The starting design was a 92-residue minibinder that laid three of its helices against a largely hydrophobic surface of 1-acyl-sn-glycerol-3-phosphate acyltransferase from an Acidobacteriota bacterium.

Target sequence: MEIDPARSYVFLANHQSLFDIPLLLATVPGPVRMMAKRSLFRIPIFGWALSAGGFIPIDRGDRSTARDSFASAIAHIRGGTSILLFPEGTRSLEDTLLTFQRGGFLLALKSGLPIVPVGIRGTRAVQRKGAWTIVPGPVSISYGTPIDTASYGVRRKKELIEEVRRRVAELAGLAVGEEEAS

Starting binder sequence: SRRRFTLRDVFRAMLAAMAERRREGGVISAEIIEELISIARGHVRRLLKEDGVSLDALARQFRELARDHDLSKREKTALLLLGAVIEEERRR

Predicted complex (target, then binder):
Amino acid sequence: MEIDPARSYVFLANHQSLFDIPLLLATVPGPVRMMAKRSLFRIPIFGWALSAGGFIPIDRGDRSTARDSFASAIAHIRGGTSILLFPEGTRSLEDTLLTFQRGGFLLALKSGLPIVPVGIRGTRAVQRKGAWTIVPGPVSISYGTPIDTASYGVRRKKELIEEVRRRVAELAGLAVGEEEAS
Amino acid sequence: SRRRFTLRDVFRAMLAAMAERRREGGVISAEIIEELISIARGHVRRLLKEDGVSLDALARQFRELARDHDLSKREKTALLLLGAVIEEERRR
């Protein structure tokens, strides 16, 4: 058993659609709190559901609110819950994986929790960013093997980021880096 | 006599579908998402078309559902999907 629902993790998933959020909630093992971009909380109706669900809002690039969100995440971890976030910081408009922001990795390193890479497929076609039409179609979600962050430490953070990014890309069916193919 | 059908009844129907999947020994999978959207769509469209409920009234009912505390993962899933369906109808 790779993921133990009685343990806490930092889940890092690619992001293509608002539908990633309910898909993750329906499938993630164990107690979890998700971090979501603050702008999503302003979407009528959907944003009220995020607030009711206890999602932790985050702002890309705003250091004061990022600090508060980080502290909130640490408090939940100390309470025995996992944290799930999208390291891309926004939904990708294409079938590409965006650059990973450091916040989730710092959270995992500071808390000592393993990282679980998560790959989501097919949700962009179900609901594209900026569109409200829902188009039925196949979706899937894959939870990868937990990565022990203690073996990396802060000194190897860049190596950890690149490994997690590679694993998410593989799980999501996105291109694995050309250096591996060549 | 007969009680009025409301958005909370739609929410309950979605939760019942998830509970049925669990009673059958299944882990909730990605396929349940499409089933829940279908349930939500069918009932939301009925409320709007046949029962004469306005979109504004649905939004108000949704806000009351969203004020519940201590929602389970299944309840959060249902709430988010229901919200997405209502927004889809709002934008049509």

All structures, and all verdicts on whether a change helped, hurt or preserved binding, were computed rather than measured.

Helix 4 of the binder ran across the site. Its Leu80 sat among the target's Pro22, Phe46, Ala49, Leu50 and Phe55, while its Lys73, Lys76, Thr77 and Glu88 hydrogen-bonded to the target backbone. Helix 2 covered the target's Phe19, Leu23, Ile134 and Val139, and Phe62 of helix 3 rested on the target's Ile45, Trp48 and Ala49. Each round changed the best design so far, called the template.

In round 1, when it came to I33P/L81K/R91H, predicted binding became far worse. The variant could not be placed reliably on the target. In the template, Ile33 and Leu81 had both covered the target's Phe19, and Arg91 had lain against its Trp132. Proline can disrupt a helix and lysine is costly to bury, so either might have been responsible, but the effects were not separated.

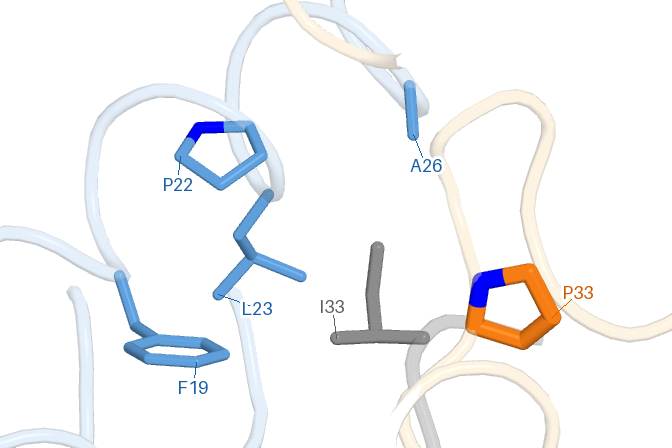
I33P laid onto the template's pose, with the old side chain gray, the new one orange, and target residues Phe19, Pro22, Leu23 and Ala26 blue. The close-ups each come from a single predicted structure, whose polar contacts are dashed; the text follows the consensus of the predictions, so the two can differ.

The reading on A30L, in round 2, was probably no real difference in predicted affinity. Ala30 of binder helix 2 had touched the target's Val139, and leucine reached its Val126 and Ile134 as well. Meanwhile the binder's Ile37 lost contact with Ile134, suggesting that packing had been redistributed more than improved. The template was kept.

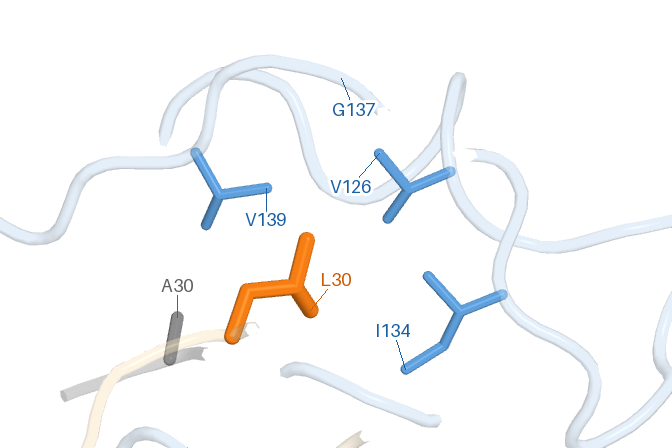
A30L beside target Val126, Ile134 and Val139, with the old binder laid onto the new pose.

In round 3, R90Y was modelled as a neutral change for binding. Arg90, late in binder helix 4, had only grazed the target's Pro44 and Ile45, whereas tyrosine settled against Ile45. Extra packing at this edge apparently counted for little, and the change was not adopted.

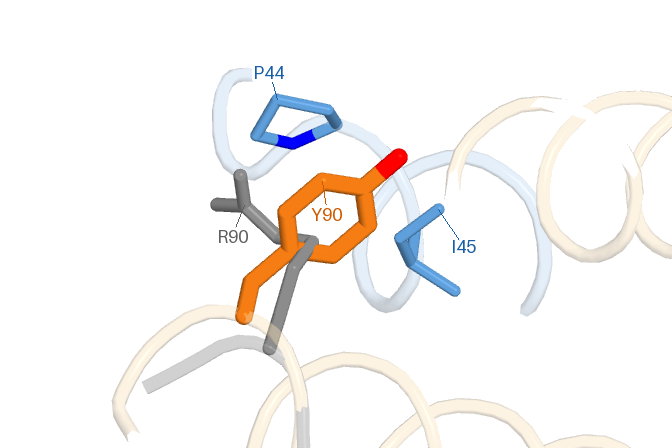
R90Y beside target Pro44 and Ile45.

Round 4 set A30R/L80K/I86L against the template and found its predicted binding far inferior. No dependable pose emerged. The binder's Ala30 and Ile86 had touched target Val139 and Ile45, respectively, and Leu80 had filled the central hydrophobic pocket. A charged lysine in that pocket seemed the likeliest cause, although it was not tested alone.

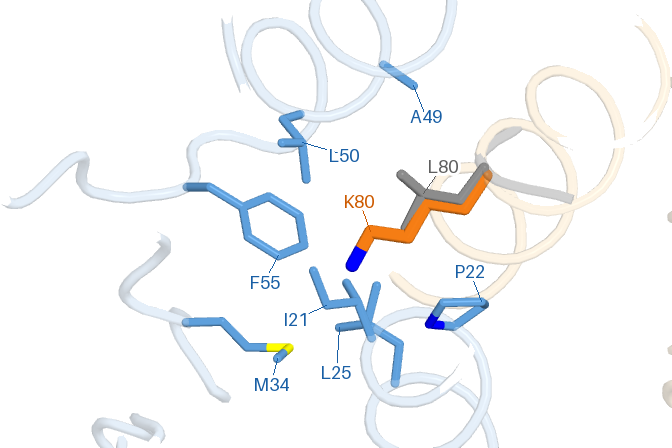
L80K laid onto the template's pose, among target Pro22, Ala49, Leu50 and Phe55.

With R91Y, in round 5, predicted binding stayed about where it was. Near the end of binder helix 4, tyrosine lay against the target's Trp132 as arginine had. Both side chains offer a flat group to an indole ring, which may have made them interchangeable here. Arginine stayed.

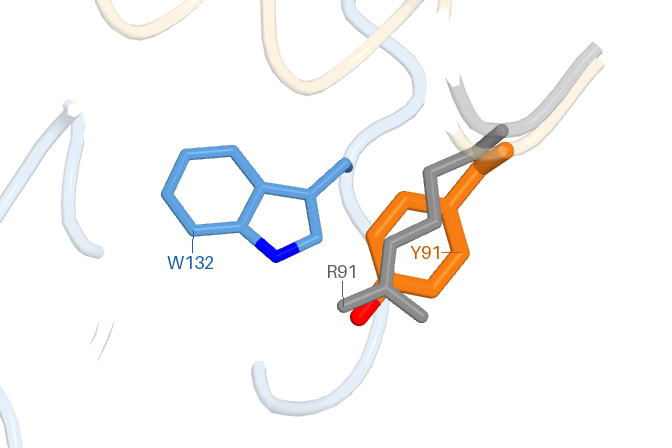
R91Y beside target Trp132.

For F62M/K73F/I86M, in round 6, the computed verdict was a probable large loss of affinity. The binder's Met62 held the target's Ile45 but gave up Trp48 and Ala49. Its Phe73 touched target Ala26 but could not replace lysine's hydrogen bonds to the backbone of Val28 and Gly30, while its Met86 simply kept the Ile45 contact. Thinner packing and a lost polar anchor could both have contributed.

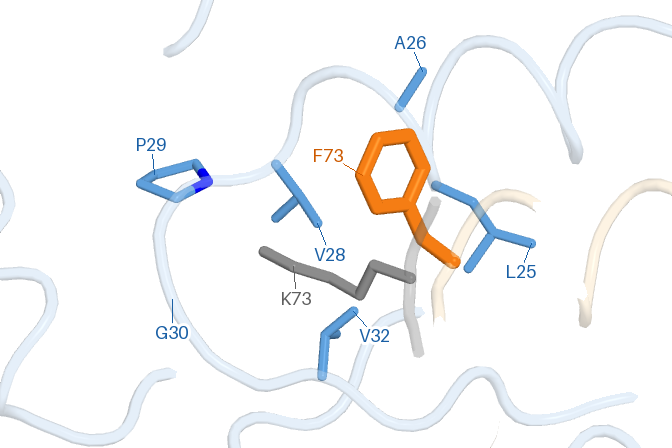
K73F beside target Ala26, Val28, Pro29 and Gly30.

In round 7, I28L amounted to a predicted gain for binding. Ile28, in the binder loop before helix 2, had rested on the target's Ala26, and leucine only brushed Ala26 and Thr27. These contacts did not explain the improvement. The I28L variant became the template.

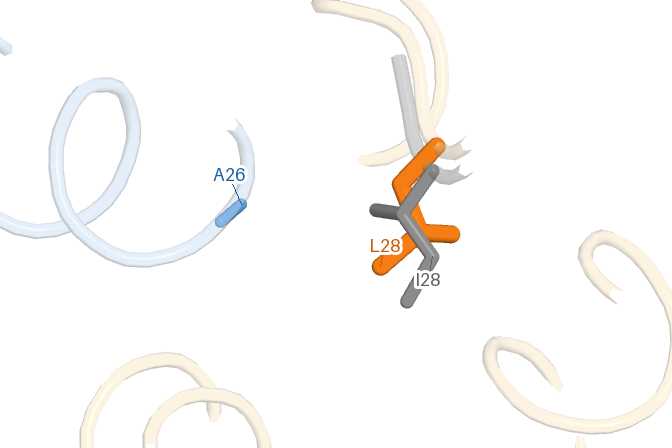
I28L beside target Ala26.

Round 8 compared E34A/K76R/E88R with the new template, and its modelled binding proved far inferior. Its position on the target was left uncertain. The binder's Glu34 had touched target Pro136, and its Glu88 had hydrogen-bonded to the backbone of target Ile134. Its Lys76 had bonded to the backbone of target Gly53, close to the like-charged Arg33. Arginine at 76 would preserve that repulsion, and charge reversal at 88 may have upset an anchor, but no single cause could be assigned.

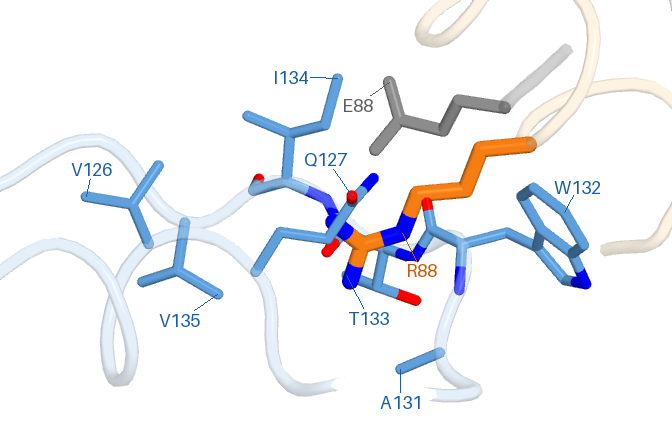
E88R laid onto the template's pose, beside target Trp132, Thr133 and Ile134.

As for I37Y, in round 9, predicted binding got worse. Ile37 of binder helix 2 had bridged the target's Phe19 and Ile134. Tyrosine left Phe19 and hydrogen-bonded to the Ile134 backbone, while the binder's Arg41 lost its own bond to that residue. The new bond thus seemed to displace an existing one at the cost of hydrophobic packing.

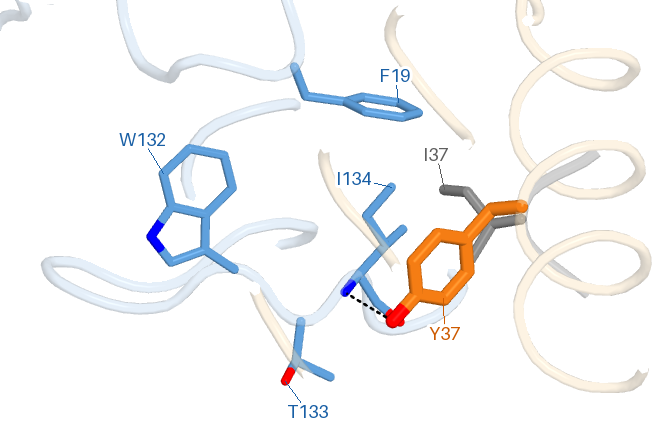
I37Y beside target Phe19, Trp132, Thr133 and Ile134.

The assessment of A30V, in round 10, was a probable loss in predicted affinity. Valine kept the target's Val139 and added Ile134, but among shifts elsewhere the binder's Leu71 left target Ala52 and its Ala84 left target Phe19. Since the larger leucine had been tolerated, size alone was an unlikely cause. Valine's branching close to the backbone may have suited this helical position poorly.

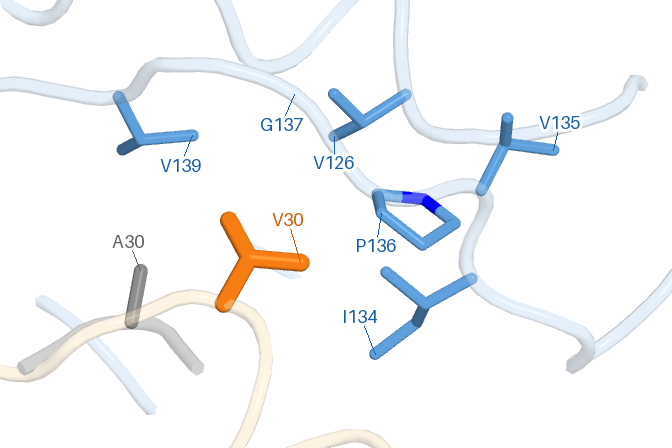
A30V beside target Val126, Ile134 and Val139, with the old binder laid onto the new pose.

In round 11, R91F came out as a loss for modelled binding. Phenylalanine lay on the target's Trp132 just as arginine had, while the binder's Glu87 picked up target Ile45 and its Ala59 left target Trp48. Tyrosine had been neutral on the earlier template, so an aromatic ring was not clearly at fault, and the contacts offered no firm explanation.

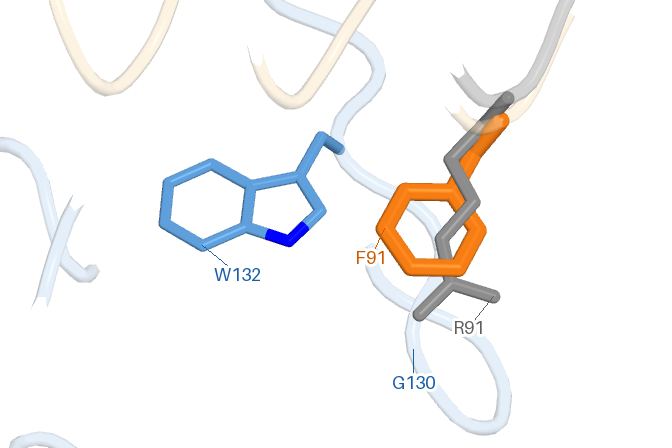
R91F beside target Gly130 and Trp132.

Weighed against the template in round 12, A84S/E88A/R91E was predicted to bind less well. All three new side chains of binder helix 4 met the target's Trp132, Glu91 through a hydrogen bond. However, position 84 gave up target Phe19, and position 88 lost target Thr133 and Ile134, including the backbone hydrogen bond. Gathering around the tryptophan apparently did not repay those losses.

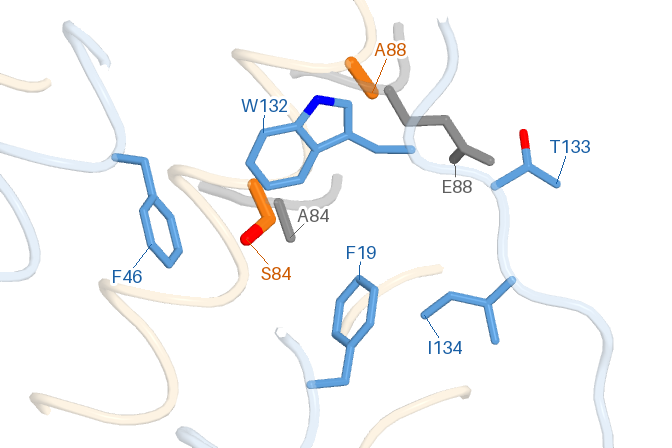
E88A and A84S beside target Phe19, Trp132, Thr133 and Ile134.

In round 13, when it came to A30S/E34L/E87R, expected binding hardly moved. The binder's Ser30 added a hydrogen bond to the backbone of target Val139, and its Arg87 added target Ile45 to existing contacts with Pro44 and Trp132. Its Leu34, however, only skimmed target Pro136, on which glutamate had rested. Small gains and losses may have cancelled, and the template stood.

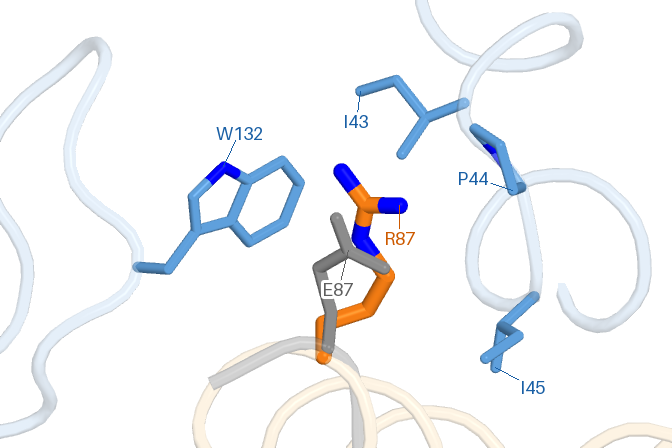
E87R beside target Pro44, Ile45 and Trp132.

The prediction for L79M/I86Q/R91F, in round 14, was a probable steep fall in affinity. No trustworthy arrangement of the complex was found. The original helix 4 residues had touched the target's Ala49, Ile45 and Trp132, respectively. R91F alone had done less harm, which suggested an added cost from the flexible methionine, the polar glutamine beside Ile45, or the combination.

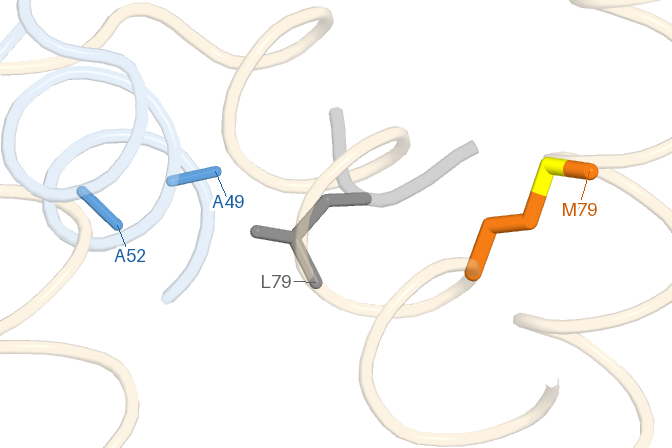
L79M laid onto the template's pose, beside target Ala49 and Ala52.

In round 15, S29N was of little consequence for predicted binding. Ser29, in the binder loop before helix 2, had made no lasting contact, and asparagine scarcely reached the target's Thr27. The position seemed too peripheral for this exchange to matter, and serine was retained.

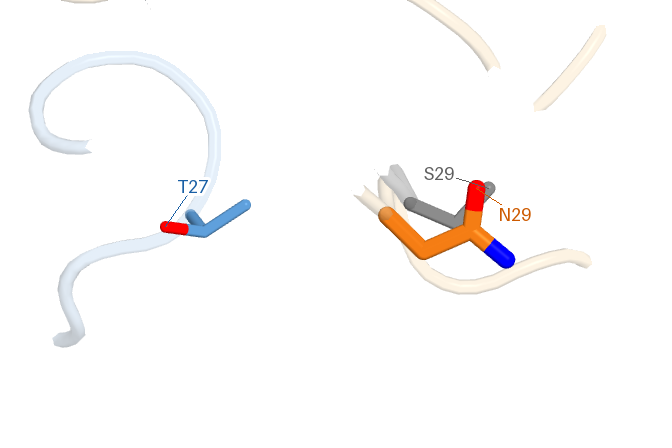
S29N beside target Thr27.

Round 16 set F62Y against the template, and its computed binding was far inferior. On binder helix 3, tyrosine kept the target's Ile45 and Ala49 but lost Trp48, as did the binder's Ala59. Only a hydroxyl group had been added, so a reasonable inference was that this hydrophobic patch had no room or no partner for it.

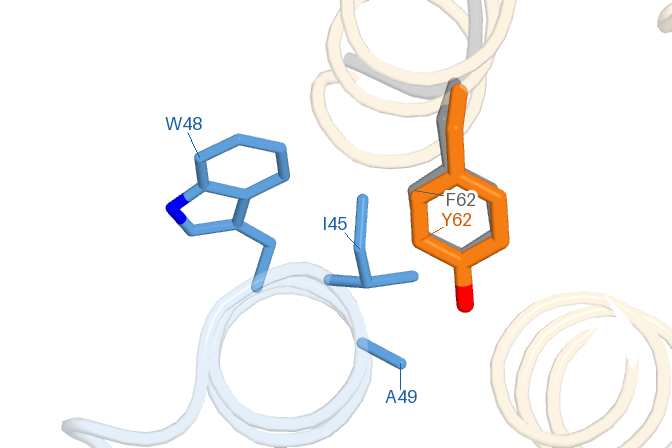
F62Y beside target Ile45, Trp48 and Ala49.

With E34F/A66L/R91Q, in round 17, predicted binding got better. Where Glu34 of binder helix 2 had touched only the target's Pro136, phenylalanine spread over Val126, Pro136, Gly137 and Val139. In the binder loop after helix 3, Ala66 had hardly reached target Ala52, whereas leucine covered Trp48, Ala49 and Ala52. The binder's Gln91 stayed on target Trp132. The broader hydrophobic coverage plausibly outweighed contacts lost by the binder's Phe62, Thr77 and Leu79, though no one change could take the credit. All three were carried forward.

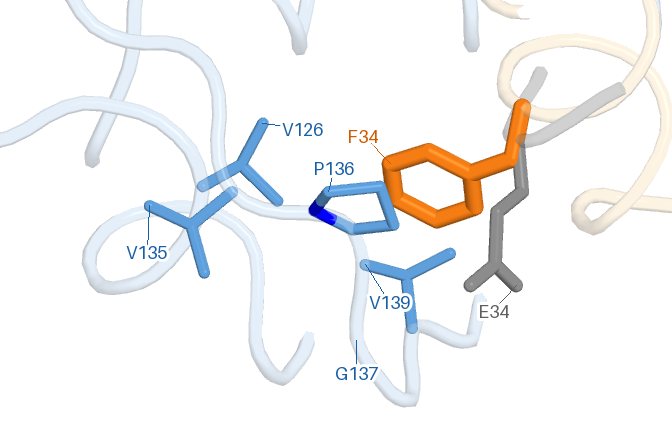
E34F beside target Val126, Pro136, Gly137 and Val139.

The best design overall was therefore I28L/E34F/A66L/R91Q, which had a confidently modelled interface and was predicted to bind far better than the start.

Final binder sequence: SRRRFTLRDVFRAMLAAMAERRREGGVLSAEIIFELISIARGHVRRLLKEDGVSLDALARQFRELLRDHDLSKREKTALLLLGAVIEEERQR

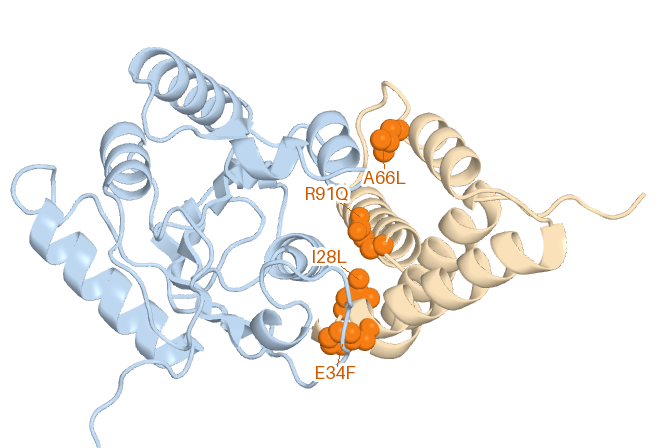
The whole final complex, with the target pale blue, the binder pale orange and the side chains that differ from the start as orange spheres.

Taken together, the predictions favored broad hydrophobic coverage bordered by hydrogen bonds to the target backbone. At the centre, the binder's Leu80 filled the pocket between target Pro22 and Phe55, and its Ile37, Leu81 and Ala84 covered target Phe19. On one flank, its Phe62, Leu66 and Ile86 supplied nonpolar bulk to the target stretch from Ile45 to Ala52. On the other, its Ile33 met target Leu23 and its Phe34 lay over the target loop around Pro136. The binder's Arg41 and Glu88 held the backbone of target Ile134, its Lys73 that of Val28 and Gly30, and its Lys76 that of Gly53. Leucine was preferred to isoleucine at binder position 28, for no evident structural reason.

The predictions disfavored tyrosine at binder positions 37 and 62, valine at 30 and phenylalanine at 91. They also went against combinations that put proline in helix 2, placed lysine at 80 or 81 or glutamine at 86, or removed the anchors at 73 and 88. Single changes at the edge positions 29, 90 and 91 brought no predicted gain. The favored course was to preserve the nonpolar centre and these anchors, and to extend hydrophobic side chains over neighbouring target surface that was only partly covered.